# Reading a charged helical surface: lessons from a minibinder against a zinc transporter

The surface to be covered is a stretch of helices, and it is mostly charged. Acidic side chains stand beside lysines, with a few greasy patches of leucine, isoleucine and methionine between them. The target is a bacterial zinc transporter, possibly just one domain of it, and the binder is a small helical protein of 86 residues. The structures and the verdicts on binding are all computed, judged from how the modelled interfaces score; nothing here is measured.

Target sequence: MNHHHHHEDTHIEDHDSLSEKEKLGKLFQYWIKHNEDHVKTYLEWSKKADIEGLKDVISILEEASELTMSINKLFKEAKKRLL

Starting binder sequence: SNVSPAERRRIVGEALTILREMRPRSREVSDEVFDRFERGLEGIAASGRPTQDNKDTVRETRVKLASDDSLAEPRPRLRALVRAAL

On the target, the acids that matter most are D50, E62 and E66, the lysines are K47, K73, K76 and K80, and the greasy spots include L43, I51 and M69. The binder meets them mainly with its third and fourth helices. In helix 3, D56 pairs with the target's K47, R59 with D50 and E62, and R62 with E62 and E66. In helix 4, D69 pairs with K73, while R75 and R79 both reach E66. This starting design is the first template, and each trial is compared with the template of its moment.

## 1. R75H

What happens when one of two arginines sharing an acid is replaced? The mutation R75H sits in helix 4 of the binder, where R75 forms a salt bridge with the target's E66.

Predicted binding is essentially unchanged, and the template stays. H75 makes no lasting contact with the target, and D56 loses its pairing with K47. In exchange, Q52 hydrogen-bonds to D50 and R59 rests against I58. Perhaps these gains offset the losses.

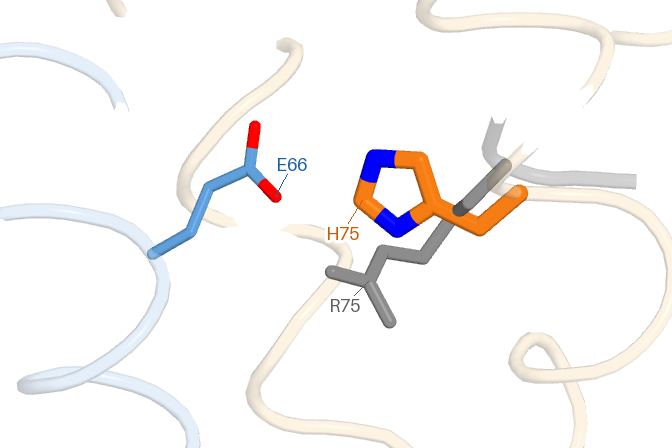
Close-up of R75H, with the old side chain in gray, the new one in orange and the target's E66 in blue. These views use one predicted model apiece and draw its polar contacts as dashes; only those that persist from model to model count as bonds in the text.

## 2. R59M and A66F

Can helix 3 trade charge and smallness for greasy bulk? Two mutations come together. R59M replaces an arginine that is salt-bridged to the target's D50 and E62. A66F replaces a small alanine that lies against E66 and whose backbone hydrogen-bonds to S70.

Predicted binding is much weaker, so the template holds. The model no longer settles on a trustworthy placement, which leaves no new contacts to read. Methionine cannot pair with acids as arginine does, which may be part of the problem, but the two mutations cannot be told apart here.

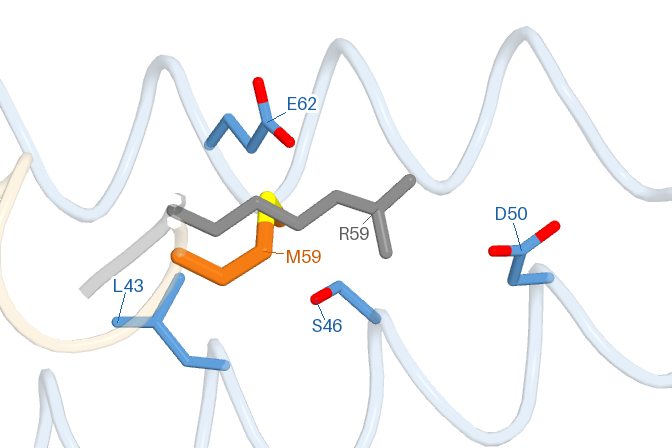
Close-up of R59M, laid onto the earlier design's pose, with the target's L43, S46, D50 and E62.

## 3. V3A and P76E

Do residues that touch nothing matter? V3A lies in a loop near the start of the binder, and P76E lies in helix 4. Neither V3 nor P76 has a lasting contact with the target in the template.

Still, predicted binding comes out weaker, and the template is kept. The new version has no reliable pose. With no contacts at either position beforehand, the interface does not explain the drop, nor does it say which mutation is responsible.

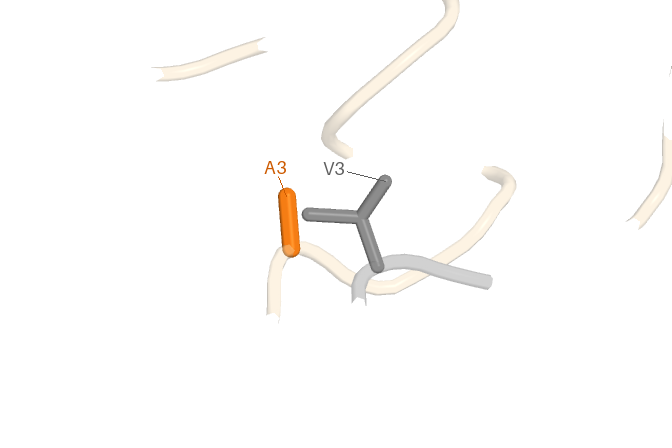
Close-up of V3A, where no target residue is close enough to be drawn.

## 4. R62T

How much rests on a single arginine in the middle of helix 3? The mutation R62T removes a side chain that forms salt bridges with two target acids, E62 and E66, and puts a short, uncharged one in its place.

The answer is a great deal: predicted binding is much weaker, and the template does not change. The model finds no dependable arrangement for T62. The likely reason is charge, since threonine offers nothing positive to two neighbouring acids.

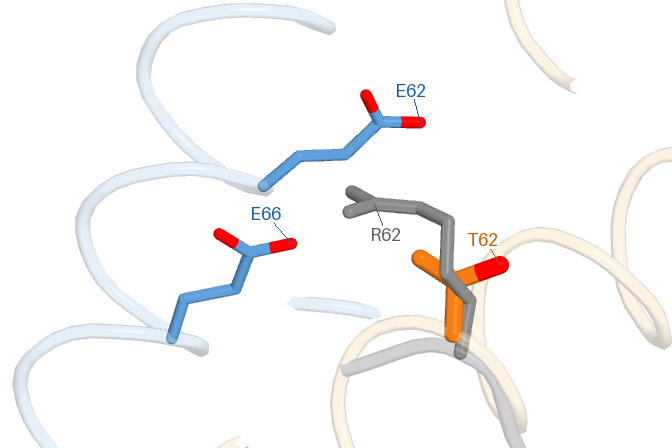
Close-up of R62T beside the target's E62 and E66.

## 5. A66L

Would a larger greasy residue fill space better than alanine? A66L tests this alone. A66 lies against the target's E66, and its backbone hydrogen-bonds to S70.

It does not appear so. Predicted binding falls a long way, and the template remains in place. L66 has no confidently predicted contacts. Size is the probable culprit, as leucine needs room that alanine does not.

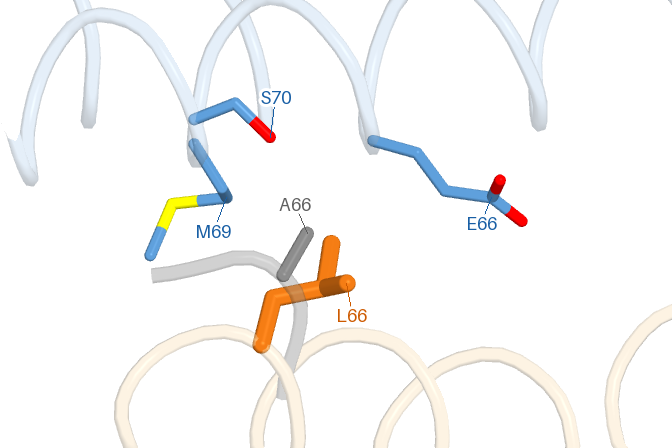
Close-up of A66L with the target's E66, M69 and S70.

## 6. A66I

Does the shape of the added bulk make a difference? A66I goes into the same spot, again replacing the alanine that sits against E66 and bonds to S70 through its backbone.

Predicted binding is weaker once more, though the drop is smaller than with leucine. The template stands. I66 also lacks a reliable pose, so the gap between the two cannot be traced to particular contacts. Both results fit the idea that this position has little room to spare.

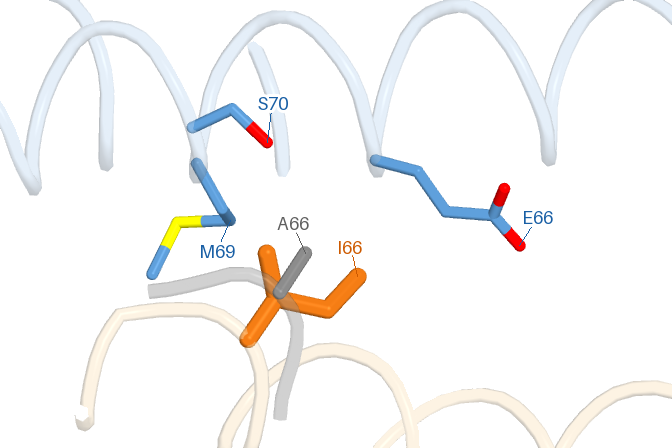
Close-up of A66I with the target's E66, M69 and S70.

## 7. R79Y

R75 could be replaced without much consequence, so is its neighbour one helical turn along just as tolerant? R79Y swaps an arginine in helix 4 that is salt-bridged to the target's E66, the same acid R75 reaches.

This time predicted binding is much weaker, and the template is unchanged. No trustworthy pose emerges for Y79. Tyrosine carries no positive charge to offer E66, which probably counts against it. Why R79 should matter more than R75 is not something the contacts reveal.

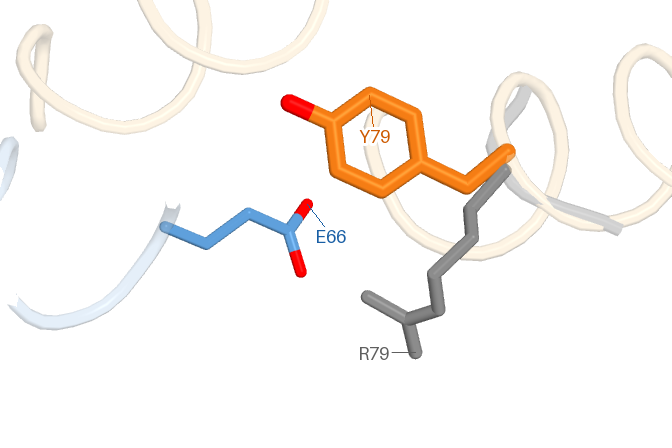
Close-up of R79Y, laid onto the earlier design's pose, with the target's E66.

## 8. D56Y and E60Y

What if two acids on helix 3 both become aromatic? D56Y gives up a salt bridge with the target's K47. E60Y replaces a glutamate that merely lies against L43, a greasy residue.

Predicted binding becomes far stronger, and this design is the new template. Y56 now covers L43, E44 and K47, while Y60 covers V39, K40 and L43. Nearby, D53 takes up a salt bridge with K47 and Q52 leans on D50, although R75 lets go of E66. The broad rings probably suit L43 better than carboxylates do, but the pair is tested together, so the credit cannot be divided.

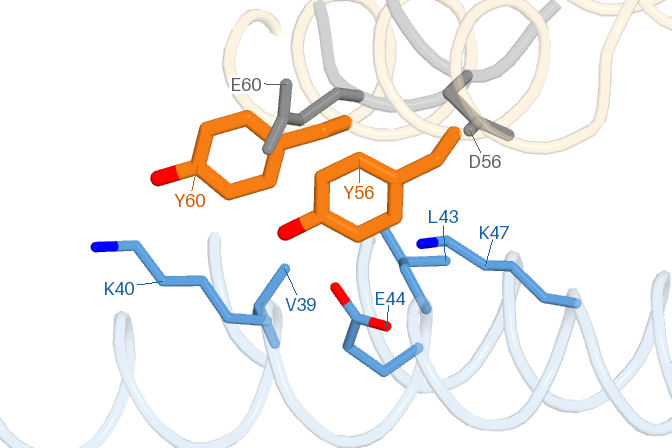
Close-up of D56Y and E60Y with the target's V39, K40, L43, E44 and K47.

## 9. R59E and V63F

Can R59 have its charge reversed in the improved template? R59E replaces an arginine that pairs with the target's D50 and E62 and also rests on I58. Alongside it, V63F enlarges a valine that touches S65 and E66.

Predicted binding is much weaker, and the template from trial 8 stays. Neither new residue has a pose worth trusting. A glutamate facing D50 and E62 would be expected to repel them, though V63F may contribute too.

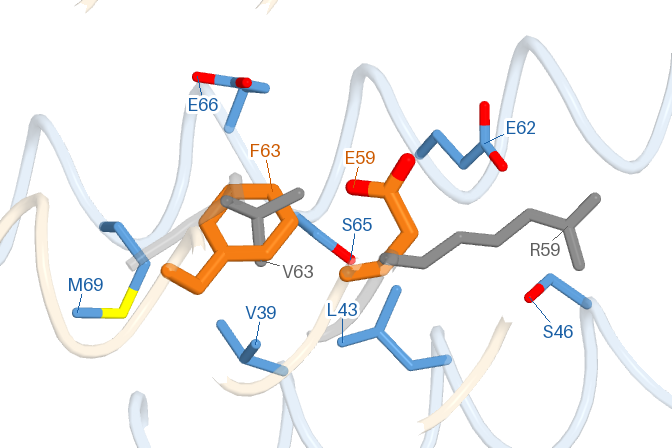
Close-up of V63F and R59E with the target's V39, L43, S46, E62, S65, E66 and M69.

## 10. Q52Y and D69Y

If two tyrosines came with a gain in trial 8, do two more bring another? Q52Y replaces a glutamine at the start of helix 3 that touches K47 and D50 and hydrogen-bonds to D50. D69Y replaces an aspartate in helix 4 that is salt-bridged to K73.

Quite the opposite: predicted binding is much weaker, and the template is retained. Y52 does reach K47 and I51, and Y69 still lies against K73. Yet the charge pairing with K73 is gone, which may be costly. The two changes are not separated.

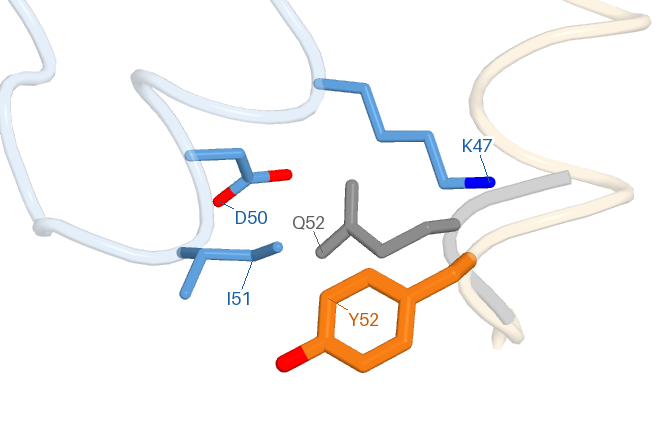
Close-up of Q52Y with the target's K47, D50 and I51.

## 11. S1A and E28M

What do the loops at the edge contribute? S1A alters a residue that only grazes the target's K55. E28M removes a glutamate that forms a salt bridge with the target's K80.

Predicted binding barely moves, and the template carries on as before. A1 makes no lasting contact, while M28 swaps the pairing with K80 for contact with K76. Elsewhere, Q52 reaches I51 and S67 sits against M69. The new contacts may roughly balance the lost salt bridge.

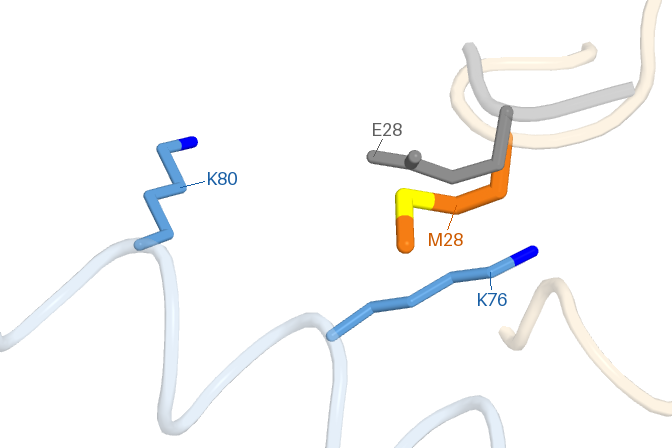
Close-up of E28M with the target's K76 and K80.

## 12. Q52E and V63L

Does a negative charge work at position 52, which looks onto D50? Q52E puts one where glutamine hydrogen-bonds to D50 and touches K47. V63L, made at the same time, slightly enlarges the valine beside S65 and E66.

Predicted binding is much weaker, so the template survives. E52 touches K47, D50 and I51, but its charge lies close to D50's like charge. L63 keeps the valine's contacts. Meanwhile R59 loses its salt bridge with D50, K64 leaves M69 and A66 leaves E66. Repulsion at D50 is a plausible cause, with V63L's share unknown.

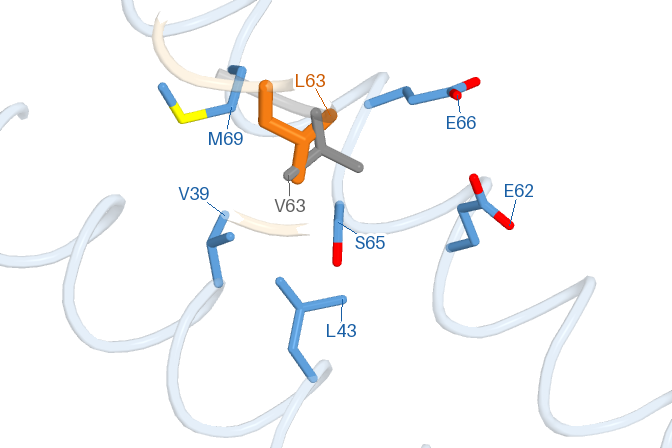
Close-up of V63L with the target's V39, L43, E62, S65, E66 and M69.

## 13. K55A and Y56P

How sensitive is the helix around Y56? K55A removes a binder lysine that is salt-bridged to the target's D50. Y56P removes the tyrosine that covers L43, E44 and K47.

Predicted binding drops steeply, and the template is kept. The model offers no reliable placement for either residue. Proline tends to disrupt a helix, and this one lands inside helix 3, so that is a reasonable suspicion; the loss of K55 may also play a part.

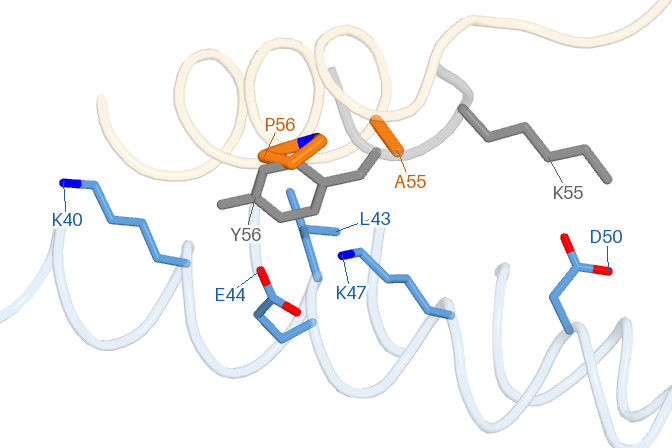
Close-up of Y56P and K55A, laid onto the earlier design's pose, with the target's K40, L43, E44, K47 and D50.

## 14. Y60L and S67E

Is the ring at position 60 essential, and can position 67 do more? Y60L replaces the tyrosine lying on V39, K40 and L43. S67E replaces a serine that hardly reaches M69 and K73.

Predicted binding is stronger, and this design becomes the template. L60 keeps K40 and L43 but gives up V39. E67 forms a salt bridge with K76 and lies against M69, despite having the like charge of E36 nearby. A66 also reaches M69, and R75 pairs with E66 again. The new pairing with K76 is a likely source of the gain, though the two mutations are not tested apart.

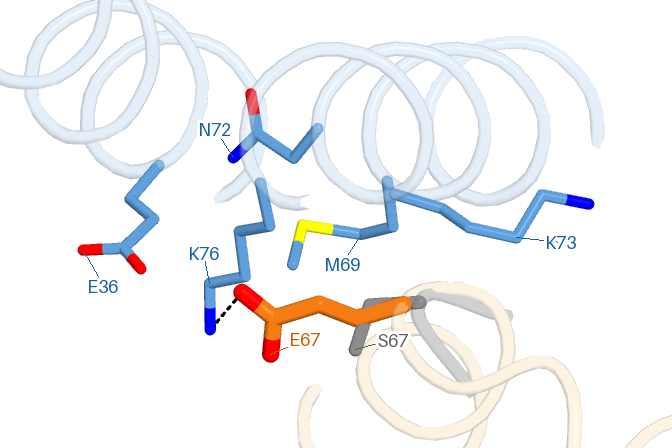
Close-up of S67E with the target's E36, M69, N72, K73 and K76.

## 15. Q52L

Position 52 has been tried as tyrosine and as glutamate, each with a partner mutation. What does a plain greasy side chain do there, on its own? In the current template, Q52 touches only K47.

With Q52L, predicted binding is stronger, and the template moves forward again. L52 touches K47, D50 and I51. Leucine likely suits I51, a greasy neighbour, better than polar glutamine does. Since this is a single mutation, the gain belongs to it.

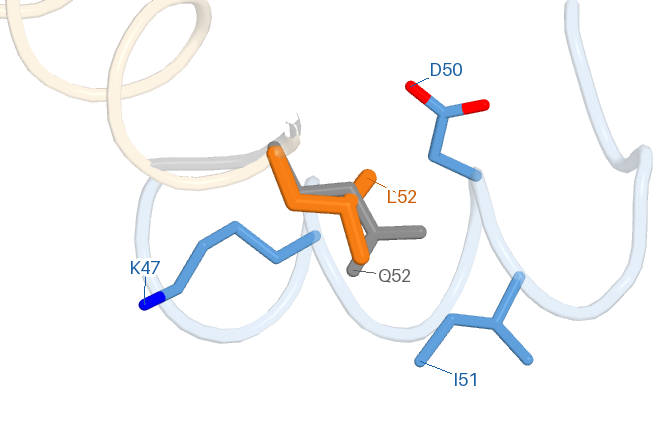
Close-up of Q52L with the target's K47, D50 and I51.

## 16. E67D

Is the negative charge at position 67 enough, or does the length of the side chain count? E67D keeps the charge and shortens the reach. E67 is salt-bridged to K76, lies against M69 and has E36's like charge close by.

Predicted binding is weaker, and the template with E67 stays. D67 holds on to K76 and M69, adds K73 and no longer crowds E36. V63 gains M69 and R79 gains further contact with E66, but E28 loses K80, K64 loses M69 and A66 loses E66. The shorter side chain may unsettle its surroundings, since its own contacts look sound.

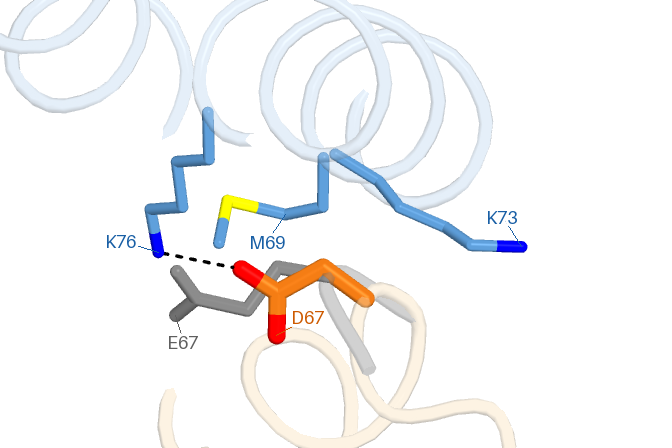
Close-up of E67D with the target's M69, K73 and K76.

## Where the trials arrive

The best design is the one reached in trial 15. It differs from the start by Q52L, D56Y, E60L and S67E, and its predicted binding is far stronger.

Final binder sequence: SNVSPAERRRIVGEALTILREMRPRSREVSDEVFDRFERGLEGIAASGRPTLDNKYTVRLTRVKLAEDDSLAEPRPRLRALVRAAL

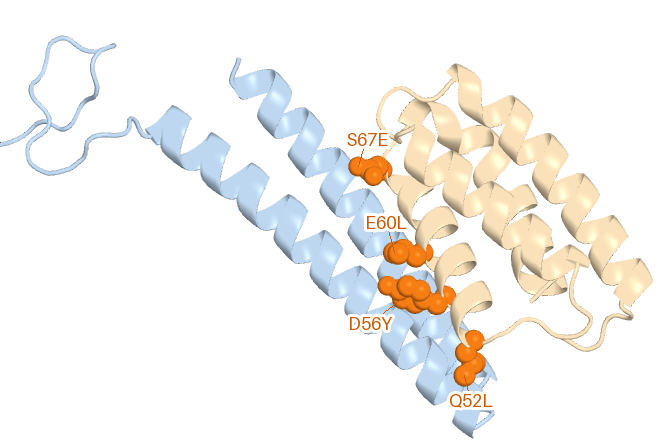
The whole final complex, with the target in pale blue, the binder in pale orange and the side chains that differ from the start as orange spheres.

## What this target wants from a binder

The predictions favor a helix 3 that combines greasy contact with well-placed charge. Near its start, position 52 favors leucine beside I51; tyrosine and glutamate there both came with much weaker predictions, though each had a partner mutation. Position 56 favors tyrosine over L43 and K47, and position 60 appears to accept tyrosine or leucine against L43. Both preferences come from paired changes.

The acids D50, E62 and E66 call for positive partners. R62 and R79 have the clearest support, as losing either one alone is costly. R59 probably belongs with them, but both of its replacements were tested in company. R75 looks more dispensable. For the lysines, a glutamate at 67 facing K76 is favored over the shorter aspartate, and D69 facing K73 seems worth keeping.

What should be avoided? Bulk at position 66 is the firmest warning, since leucine and isoleucine each weaken predicted binding alone. Negative charge facing D50 and proline within helix 3 are best avoided too, with the caution that neither was tested by itself.